# A minibinder for small ribosomal subunit protein bS16

The target was small ribosomal subunit protein bS16 from a Deltaproteobacteria bacterium.

Target sequence: MAVMIRFARAGTKKKPFFHVVAADKEACRDGKYLERLGTYNPKLKVEERFKVDMDATQAWIKKGAKVSETVGHLLKAASKSK

Starting binder sequence: PSEAEVEREVARLRRAVERLRREAETAEPSEIAYKAHMLMIRSDYIHEMIEELPPEEKARQRAKVSQLFAILLYLESQ

The predicted pose of the binder on its target:
């Protein structure tokens, strides 16, 4: 089973919003998630847009989950924030 | 997804990145960062399509998308 931490589209065309999820690659088409880890809300300030449960996210990574390039970039930015 | 479908999606992404690059000359930094994030997320979905391609084609398309992602990182940082 290949688990990936990635964005999943939520919200509407007028109010875009994304979940950050741990998902099996085979299950991602029907919207099933193993766990919801956080959100990306573009209406917020740049520094507040991306929010994740870092403990849960790191636990998946320790289990071998792959991380999409965009989530990985934003996780690095979040971890550098003090 | 077919090789042709991936090629079209990569081309669409390239055009969107070039448009954003031009907009960055006059638009507010926070607006550019938002649009850059949206294109980065689109690139993630293109990577999922690329994973189903034959190895040589997969490597070629990954390289194209990686170059576009680097431009998006630059635009996001402004």
């Amino acid at each position: 089973m290949a688990v990936m931490i990635r964005f999943a589209r939520a919200g509407t065309k007028k109010k875009p919003f994304f979940h950050v999820v741990a998902a099996d690659k085979e299950a991602c088409r029907d919207g099933k998630y193993l766990e919801r880890l956080g959100t990306y809300n573009p209406k917020l300030k740049v520094e507040e847009r991306f929010k994740v449960d870092m403990d849960a996210t790191q636990a998946w990574i320790k289990k071998g989950a792959k991380v999409s390039e965009t989530v990985g970039h934003l996780l690095k930015a979040a971890s550098k924030s003090k | 997804p077919s090789e042709a479908e991936v090629e079209r999606e990569v081309a669409r992404l390239r055009r969107a990145v070039e448009r954003l690059r031009r907009e960055a000359e006059t638009a507010e930094p926070s607006e550019i960062a938002y649009k850059a994030h949206m294109l980065m997320i689109r690139s993630d979905y293109i990577h999922e399509m690329i994973e189903e391609l034959p190895p040589e084609e997969k490597a070629r398309q990954r390289a194209k998308v990686s170059q576009l992602f680097a431009i998006l990182l630059y635009l996001e940082s402004q």

Every structure here was computed, and every binding outcome is a prediction from a modelled interface rather than a measurement.

## The contact faces of helices 2 and 3

Variant 1 changed isoleucine 41 to leucine and aspartate 44 to leucine in binder helix 2, and predicted affinity fell far below that of the starting design, the first parent. Ile41 had rested against target Phe7 and Phe18, while Asp44 had hydrogen-bonded to target Ser68 and Thr70. The variant could not be placed reliably on the target. A leucine side chain cannot make those hydrogen bonds, a plausible cost, but neither substitution was tested alone.

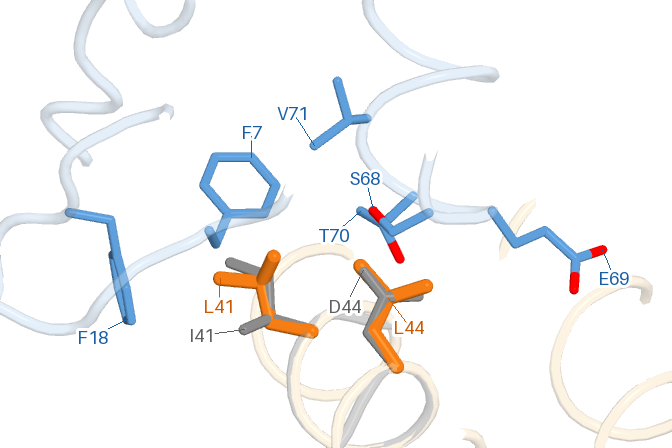
Isoleucine 41 to leucine and aspartate 44 to leucine, laid onto the parent's pose, with old side chains gray, new ones orange, and target residues including Phe7, Phe18, Ser68 and Thr70 blue. These views use one predicted model apiece and draw its polar contacts as dashes; the text counts only contacts that most of the models share.

Variant 2 changed phenylalanine 69 to lysine in binder helix 3. All told, it was predicted to bind far more weakly than the parent. Phe69 had lain against target Glu69. Although lysine could in principle pair with that glutamate, no dependable binding arrangement emerged, suggesting that the ring's packing mattered more than a complementary charge.

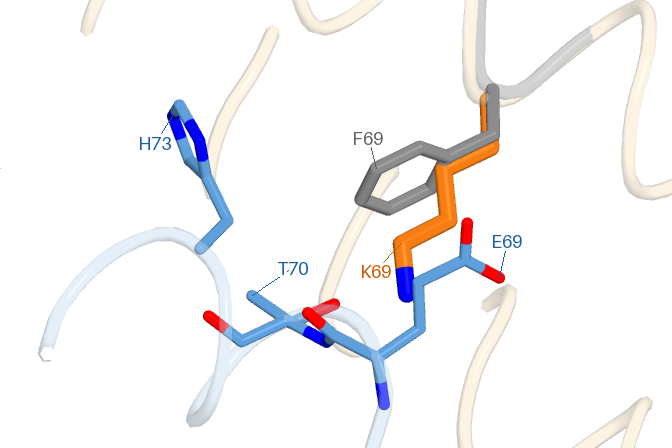
Phenylalanine 69 to lysine, laid onto the parent's pose beside target Glu69, Thr70 and His73.

Variant 3, bearing glutamate 76 to isoleucine in helix 3, was expected to hold the target less well than the parent. Glu76 had both touched and hydrogen-bonded to target His73, whereas isoleucine kept no lasting contact. Binder Met38 picked up target Pro16, which apparently did not make up for losing the histidine's polar partner.

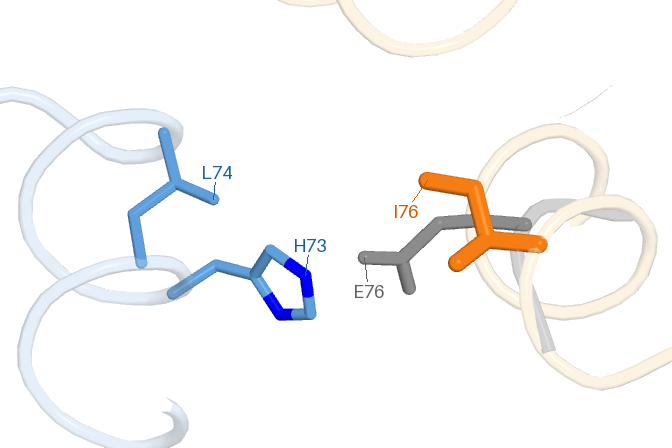
Glutamate 76 to isoleucine, with target His73 and Leu74.

Variant 4 changed tyrosine 45 to phenylalanine in helix 2; if made, it would be expected to outperform the parent. Tyr45 had only grazed target Phe7, but Phe45 settled against target Phe7, Arg9 and Phe18. Binder Ile41 also gained packing with target Tyr40, while binder Asp44 lost its packing with target Ser68. Removing the hydroxyl, which is costly to bury without a partner, probably let the ring sit closer to this aromatic patch. This variant became the parent.

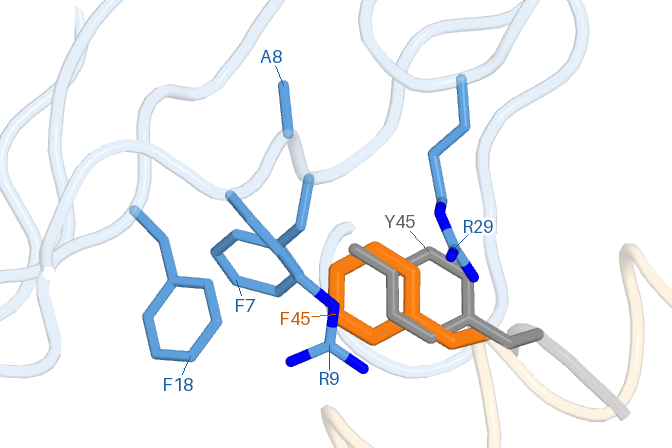
Tyrosine 45 to phenylalanine, with target Phe7, Ala8, Arg9 and Phe18.

In variant 5, phenylalanine 45 to isoleucine together with phenylalanine 69 to alanine greatly weakened predicted binding. The parent's Phe45 had covered the target's aromatic patch, and its Phe69 had met target Glu69 and Thr70. With a ring gone from each helix, the model found no trustworthy placement. The loss could not be divided between the two substitutions.

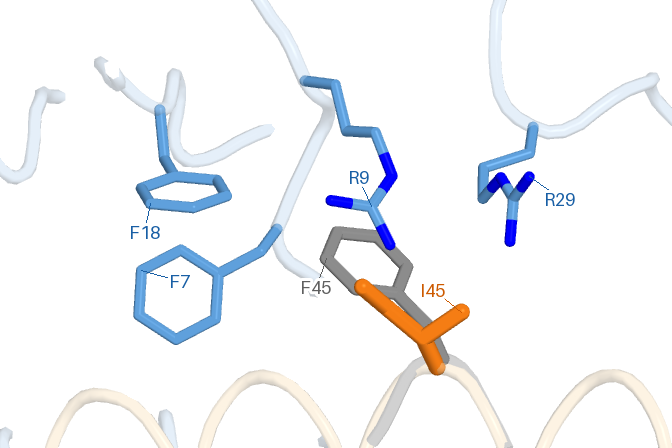
Phenylalanine 45 to isoleucine, laid onto the parent's pose near target Phe7, Arg9 and Phe18.

Under methionine 40 to serine in helix 2, variant 6, modelled binding was severely impaired. Serine kept the backbone hydrogen bond to target Thr70 but lost methionine's packing against target Thr70 and His73. The binder shifted: its Tyr34 reached target Pro16 and Phe18, and its His37 reached target Phe7. Meanwhile His37 lost its hydrogen bond to target Tyr40 and its contact with target Leu74, and binder Ile41 left that same tyrosine. The long methionine side chain seemed to help hold the whole helix in position.

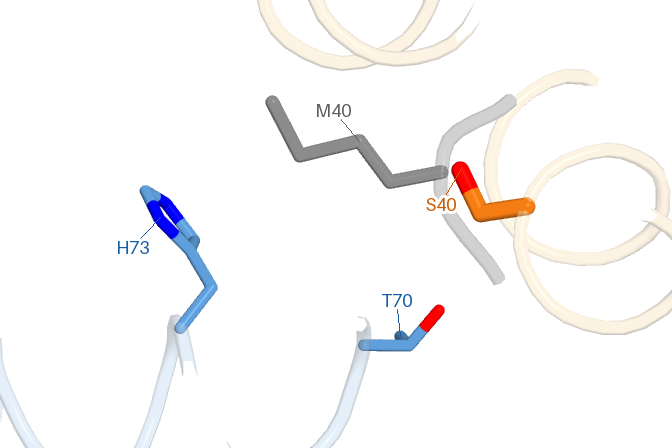
Methionine 40 to serine, with target Thr70 and His73.

Variant 7 carried phenylalanine 69 to glutamine, and its computed affinity was sharply down. The binder's ring had leaned on target Glu69 and Thr70, and with glutamine no credible complex was obtained. As with lysine, a flexible polar side chain appeared to be a poor replacement for a broad hydrophobic surface.

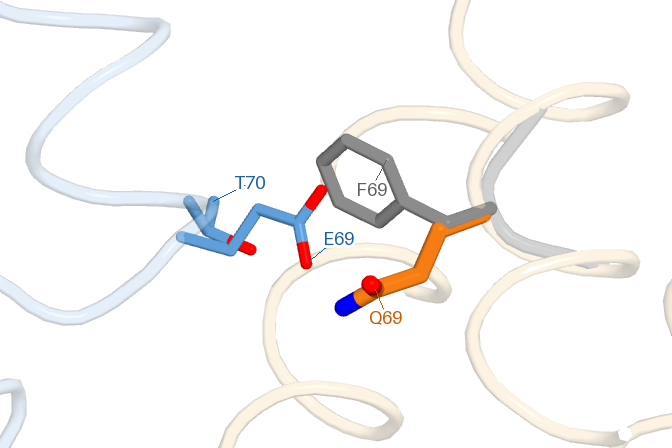
Phenylalanine 69 to glutamine, laid onto the parent's pose beside target Glu69 and Thr70.

## Around target Tyr40 and Arg49, and the interface margins

Variant 8 combined tyrosine 34 to arginine in helix 2 with serine 77 to alanine in helix 3. Overall, it was predicted to bind more strongly than the parent. Tyr34 had touched target Pro42 and Arg49; Arg34 kept only the latter contact, bringing two positive charges close together. Binder position 77 had no persistent target contact before or after. These contacts did not explain the gain, and neither substitution could be credited alone. Both were carried into the new parent.

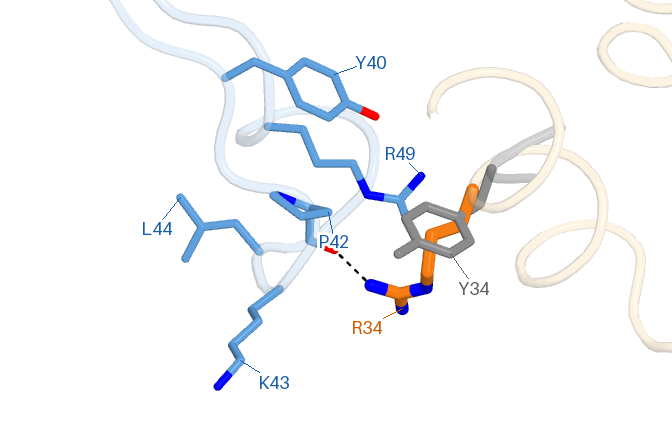
Tyrosine 34 to arginine, with target Tyr40, Pro42 and Arg49.

Variant 9, bearing methionine 49 to arginine in binder helix 2, was computed to hold the target about as well as the parent. Neither side chain engaged the target consistently, which probably explained why the added charge mattered so little. The substitution was not kept.

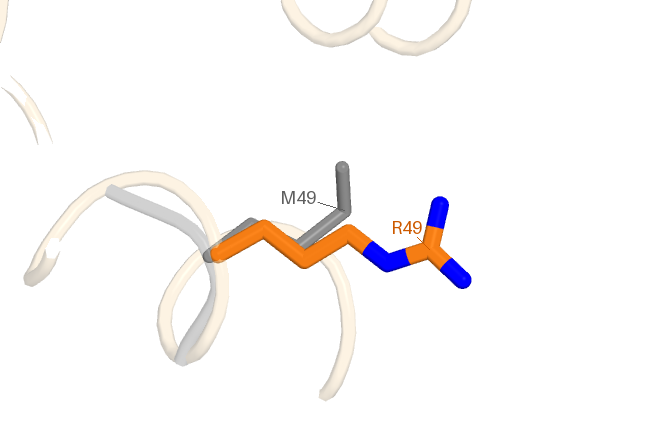
Binder methionine 49 to arginine, with no target residue near enough to be drawn.

With histidine 37 to glutamine in helix 2, variant 10 would be expected to surpass the parent as a binder. His37 had hydrogen-bonded to target Tyr40 and lain against both it and target Leu74. Gln37 preserved both interactions with the tyrosine and let go of the leucine. The flexible amide may have offered better hydrogen-bond geometry, though the contacts alone did not account for the improvement. This variant became the parent.

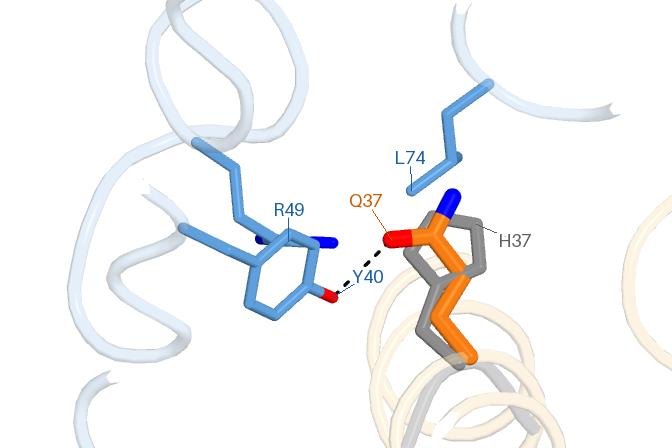
Histidine 37 to glutamine, with target Tyr40, Arg49 and Leu74.

In variant 11, histidine 47 to tyrosine in helix 2 had little effect on predicted binding. His47 had just brushed target Glu69, and the larger tyrosine made fuller contact with it. Extra packing at this margin seemed to be worth little, and the parent kept His47.

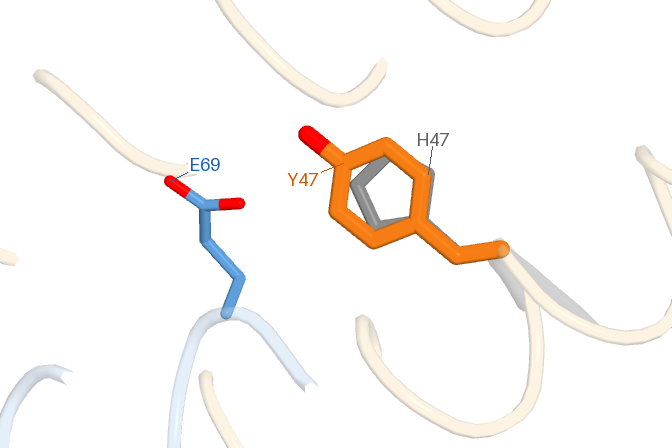
Histidine 47 to tyrosine, with target Glu69.

## The target's Thr70 helix and aromatic patch

Under methionine 40 to serine plus leucine 73 to asparagine, variant 12, predicted binding was heavily impaired. Binder Met40 and Leu73 had both pressed on target His73, from helices 2 and 3 respectively, and Met40 had also contacted target Thr70. The variant's position on the target was left uncertain. Serine 40 alone had been very costly in an earlier parent, so this result said little about asparagine 73.

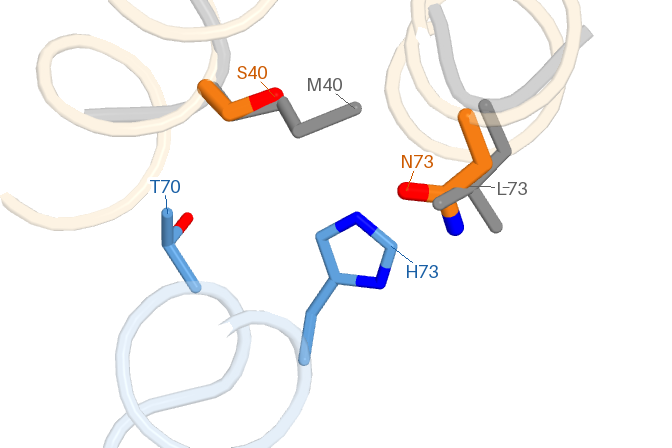
Methionine 40 to serine and leucine 73 to asparagine, laid onto the parent's pose beside target Thr70 and His73.

Variant 13 carried phenylalanine 45 to valine, and predicted affinity dropped steeply. In this parent, Phe45 had spanned target Phe7, Ala8, Arg9 and Phe18. Valine held none of them steadily, and binder Gln37 also lost its packing against target Tyr40. Hydrophobicity alone was evidently insufficient, probably because the short, branched side chain could not reach the target's strands.

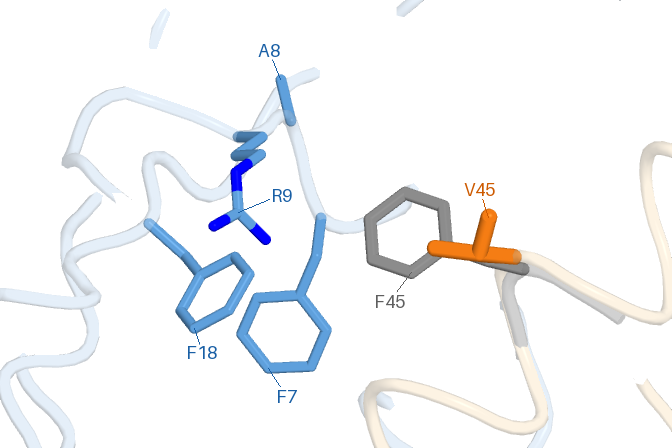
Phenylalanine 45 to valine, with target Phe7, Ala8, Arg9 and Phe18.

Variant 14 changed phenylalanine 45 to aspartate. All told, it was modelled as binding far more weakly than the parent. Aspartate retained none of the ring's contacts, and the binder moved, separating its Arg34 from target Arg49 and its Met38 from target Pro16. No stable salt bridge formed with target Arg9. A small charged group appeared ill suited to a surface built largely from aromatic rings.

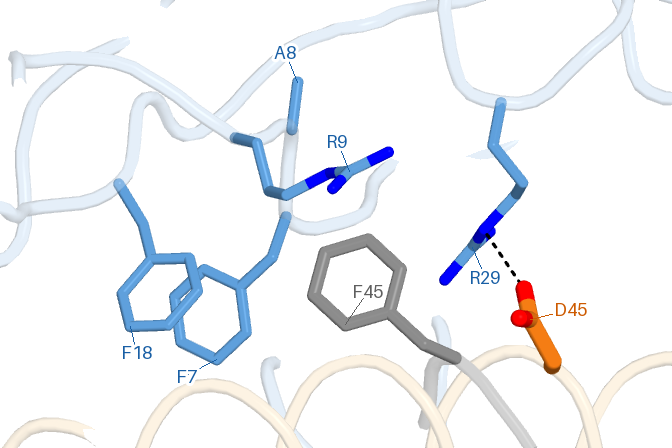
Phenylalanine 45 to aspartate, with target Phe7, Arg9, Phe18 and Arg29.

## Side chains facing target Tyr40, His73, Pro42 and Glu69

Variant 15, bearing glutamine 37 to leucine, was predicted to stick to the target about as well as the parent. Leucine gave up the hydrogen bond to target Tyr40 but still lay against that ring, and it added target Thr70 and Leu74. Binder Glu76 lost its packing with target His73. Wider nonpolar contact may have offset these losses. The parent kept Gln37.

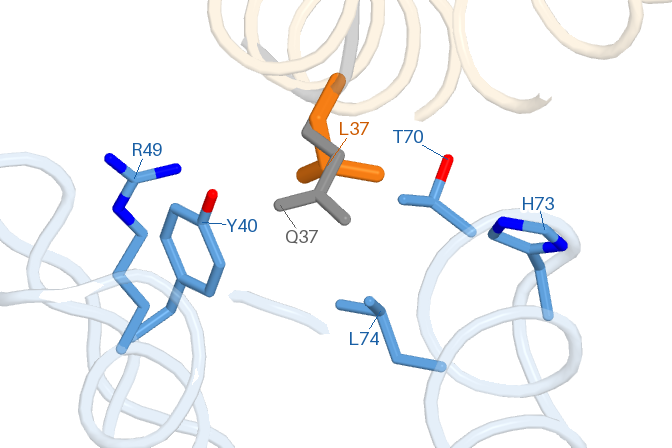
Glutamine 37 to leucine, with target Tyr40, Thr70, His73 and Leu74.

Variant 16 changed leucine 73 to serine in helix 3; if made, it would be expected to roughly match the parent. Leucine had rested on target His73, which serine only skimmed. Binder Phe69 gained contact with that histidine and may have compensated. The substitution was not carried forward.

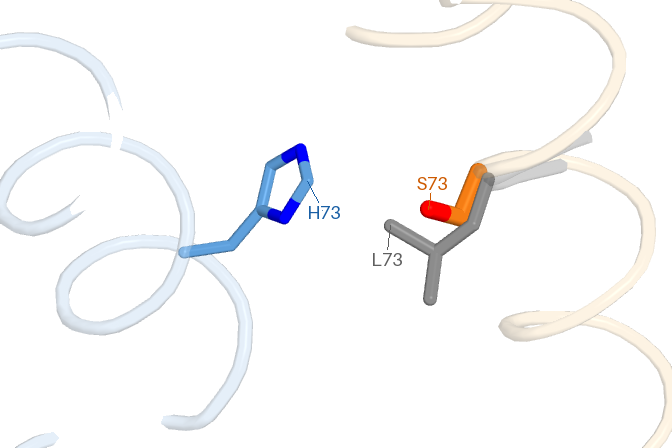
Binder leucine 73 to serine, with target His73.

In variant 17, methionine 38 to leucine in helix 2 left computed binding essentially unchanged. Met38 had reached target Pro16, Phe18 and Pro42, while the shorter leucine met only Pro42. The lost contacts seemed dispensable, perhaps because binder Ile41 and Phe45 also covered target Phe18. Met38 stayed.

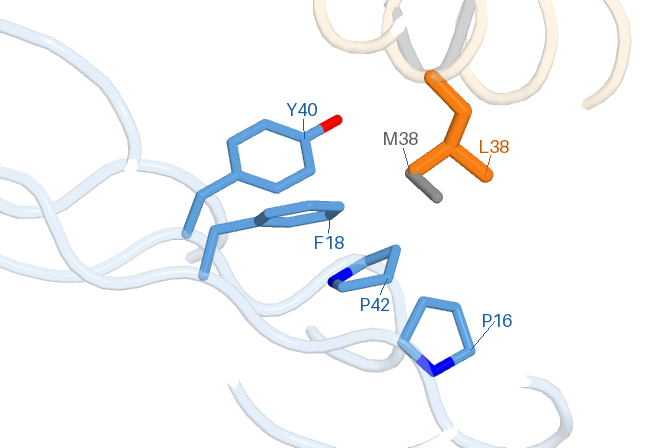
Methionine 38 to leucine, with target Pro16, Phe18, Tyr40 and Pro42.

Under histidine 47 to threonine, variant 18, predicted binding was preserved. The histidine's glancing contact with target Glu69 disappeared with the smaller side chain, suggesting that it had contributed little. The parent was unchanged.

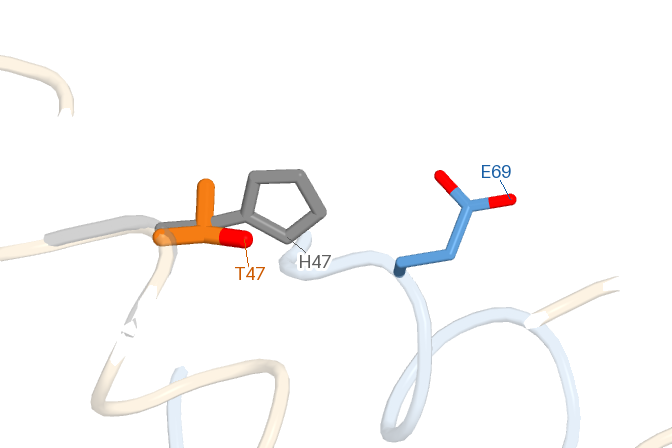
Histidine 47 to threonine, with target Glu69.

Variant 19 carried histidine 47 to asparagine, and modelled affinity stayed about level. Asparagine likewise lost the faint touch on target Glu69 and was not kept. With larger and smaller replacements faring alike, binder position 47 appeared to lie outside the working part of the interface.

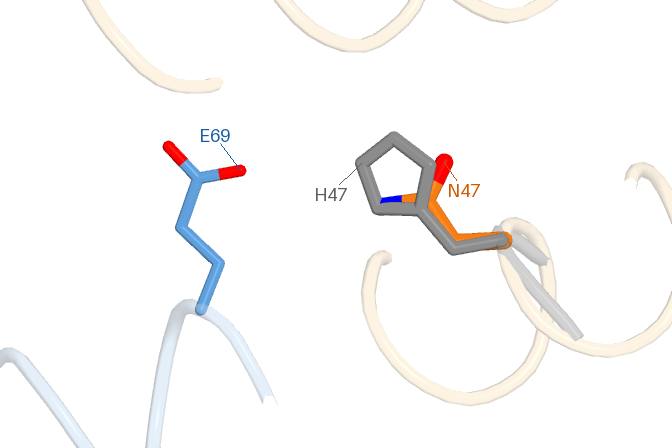
Histidine 47 to asparagine, with target Glu69.

## The whole interface

The best design overall was variant 10, which carried tyrosine 34 to arginine, histidine 37 to glutamine, tyrosine 45 to phenylalanine and serine 77 to alanine. It was predicted to bind far better than the starting design, and its interface was modelled with confidence.

Final binder sequence: PSEAEVEREVARLRRAVERLRREAETAEPSEIARKAQMLMIRSDFIHEMIEELPPEEKARQRAKVSQLFAILLYLEAQ

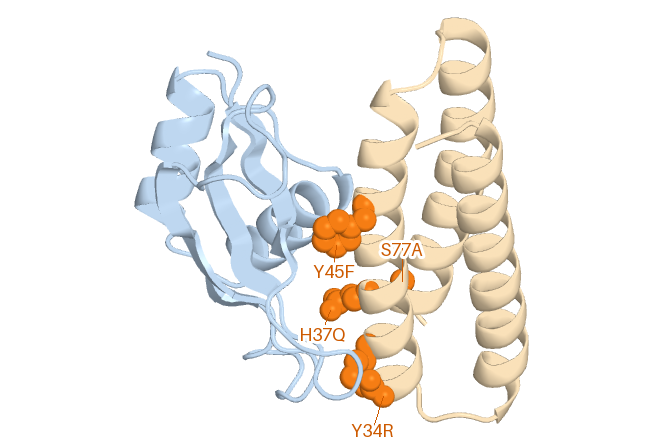
The final complex, with the target pale blue, the binder pale orange, and side chains that differ from the start as orange spheres.

The predictions favored a binder with large hydrophobic side chains on two parts of the target. On the strands around target Phe7 and Phe18, they favored phenylalanine at binder position 45, ahead of tyrosine and far ahead of valine or aspartate. On the target helix bearing Glu69, Thr70 and His73, they favored a long methionine at binder position 40 and a phenylalanine ring at binder position 69.

Around this packing, they favored hydrogen-bonding partners: binder Glu76 for target His73, and binder Gln37 for target Tyr40, although leucine at 37 did about as well. Binder Ile41 on the aromatic patch and binder Asp44, bonded to target Ser68 and Thr70, were best left in place, though they were only tested together. Binder Arg34 and Ala77 were likewise supported only as a pair. Binder positions 38, 47, 49 and 73 tolerated the single substitutions tried without gaining from them.

The changes to avoid, by these predictions, were shrinking the binder side chains at 40, 45 or 69 or making them polar, even where a nearby opposite charge on the target seemed to invite a salt bridge.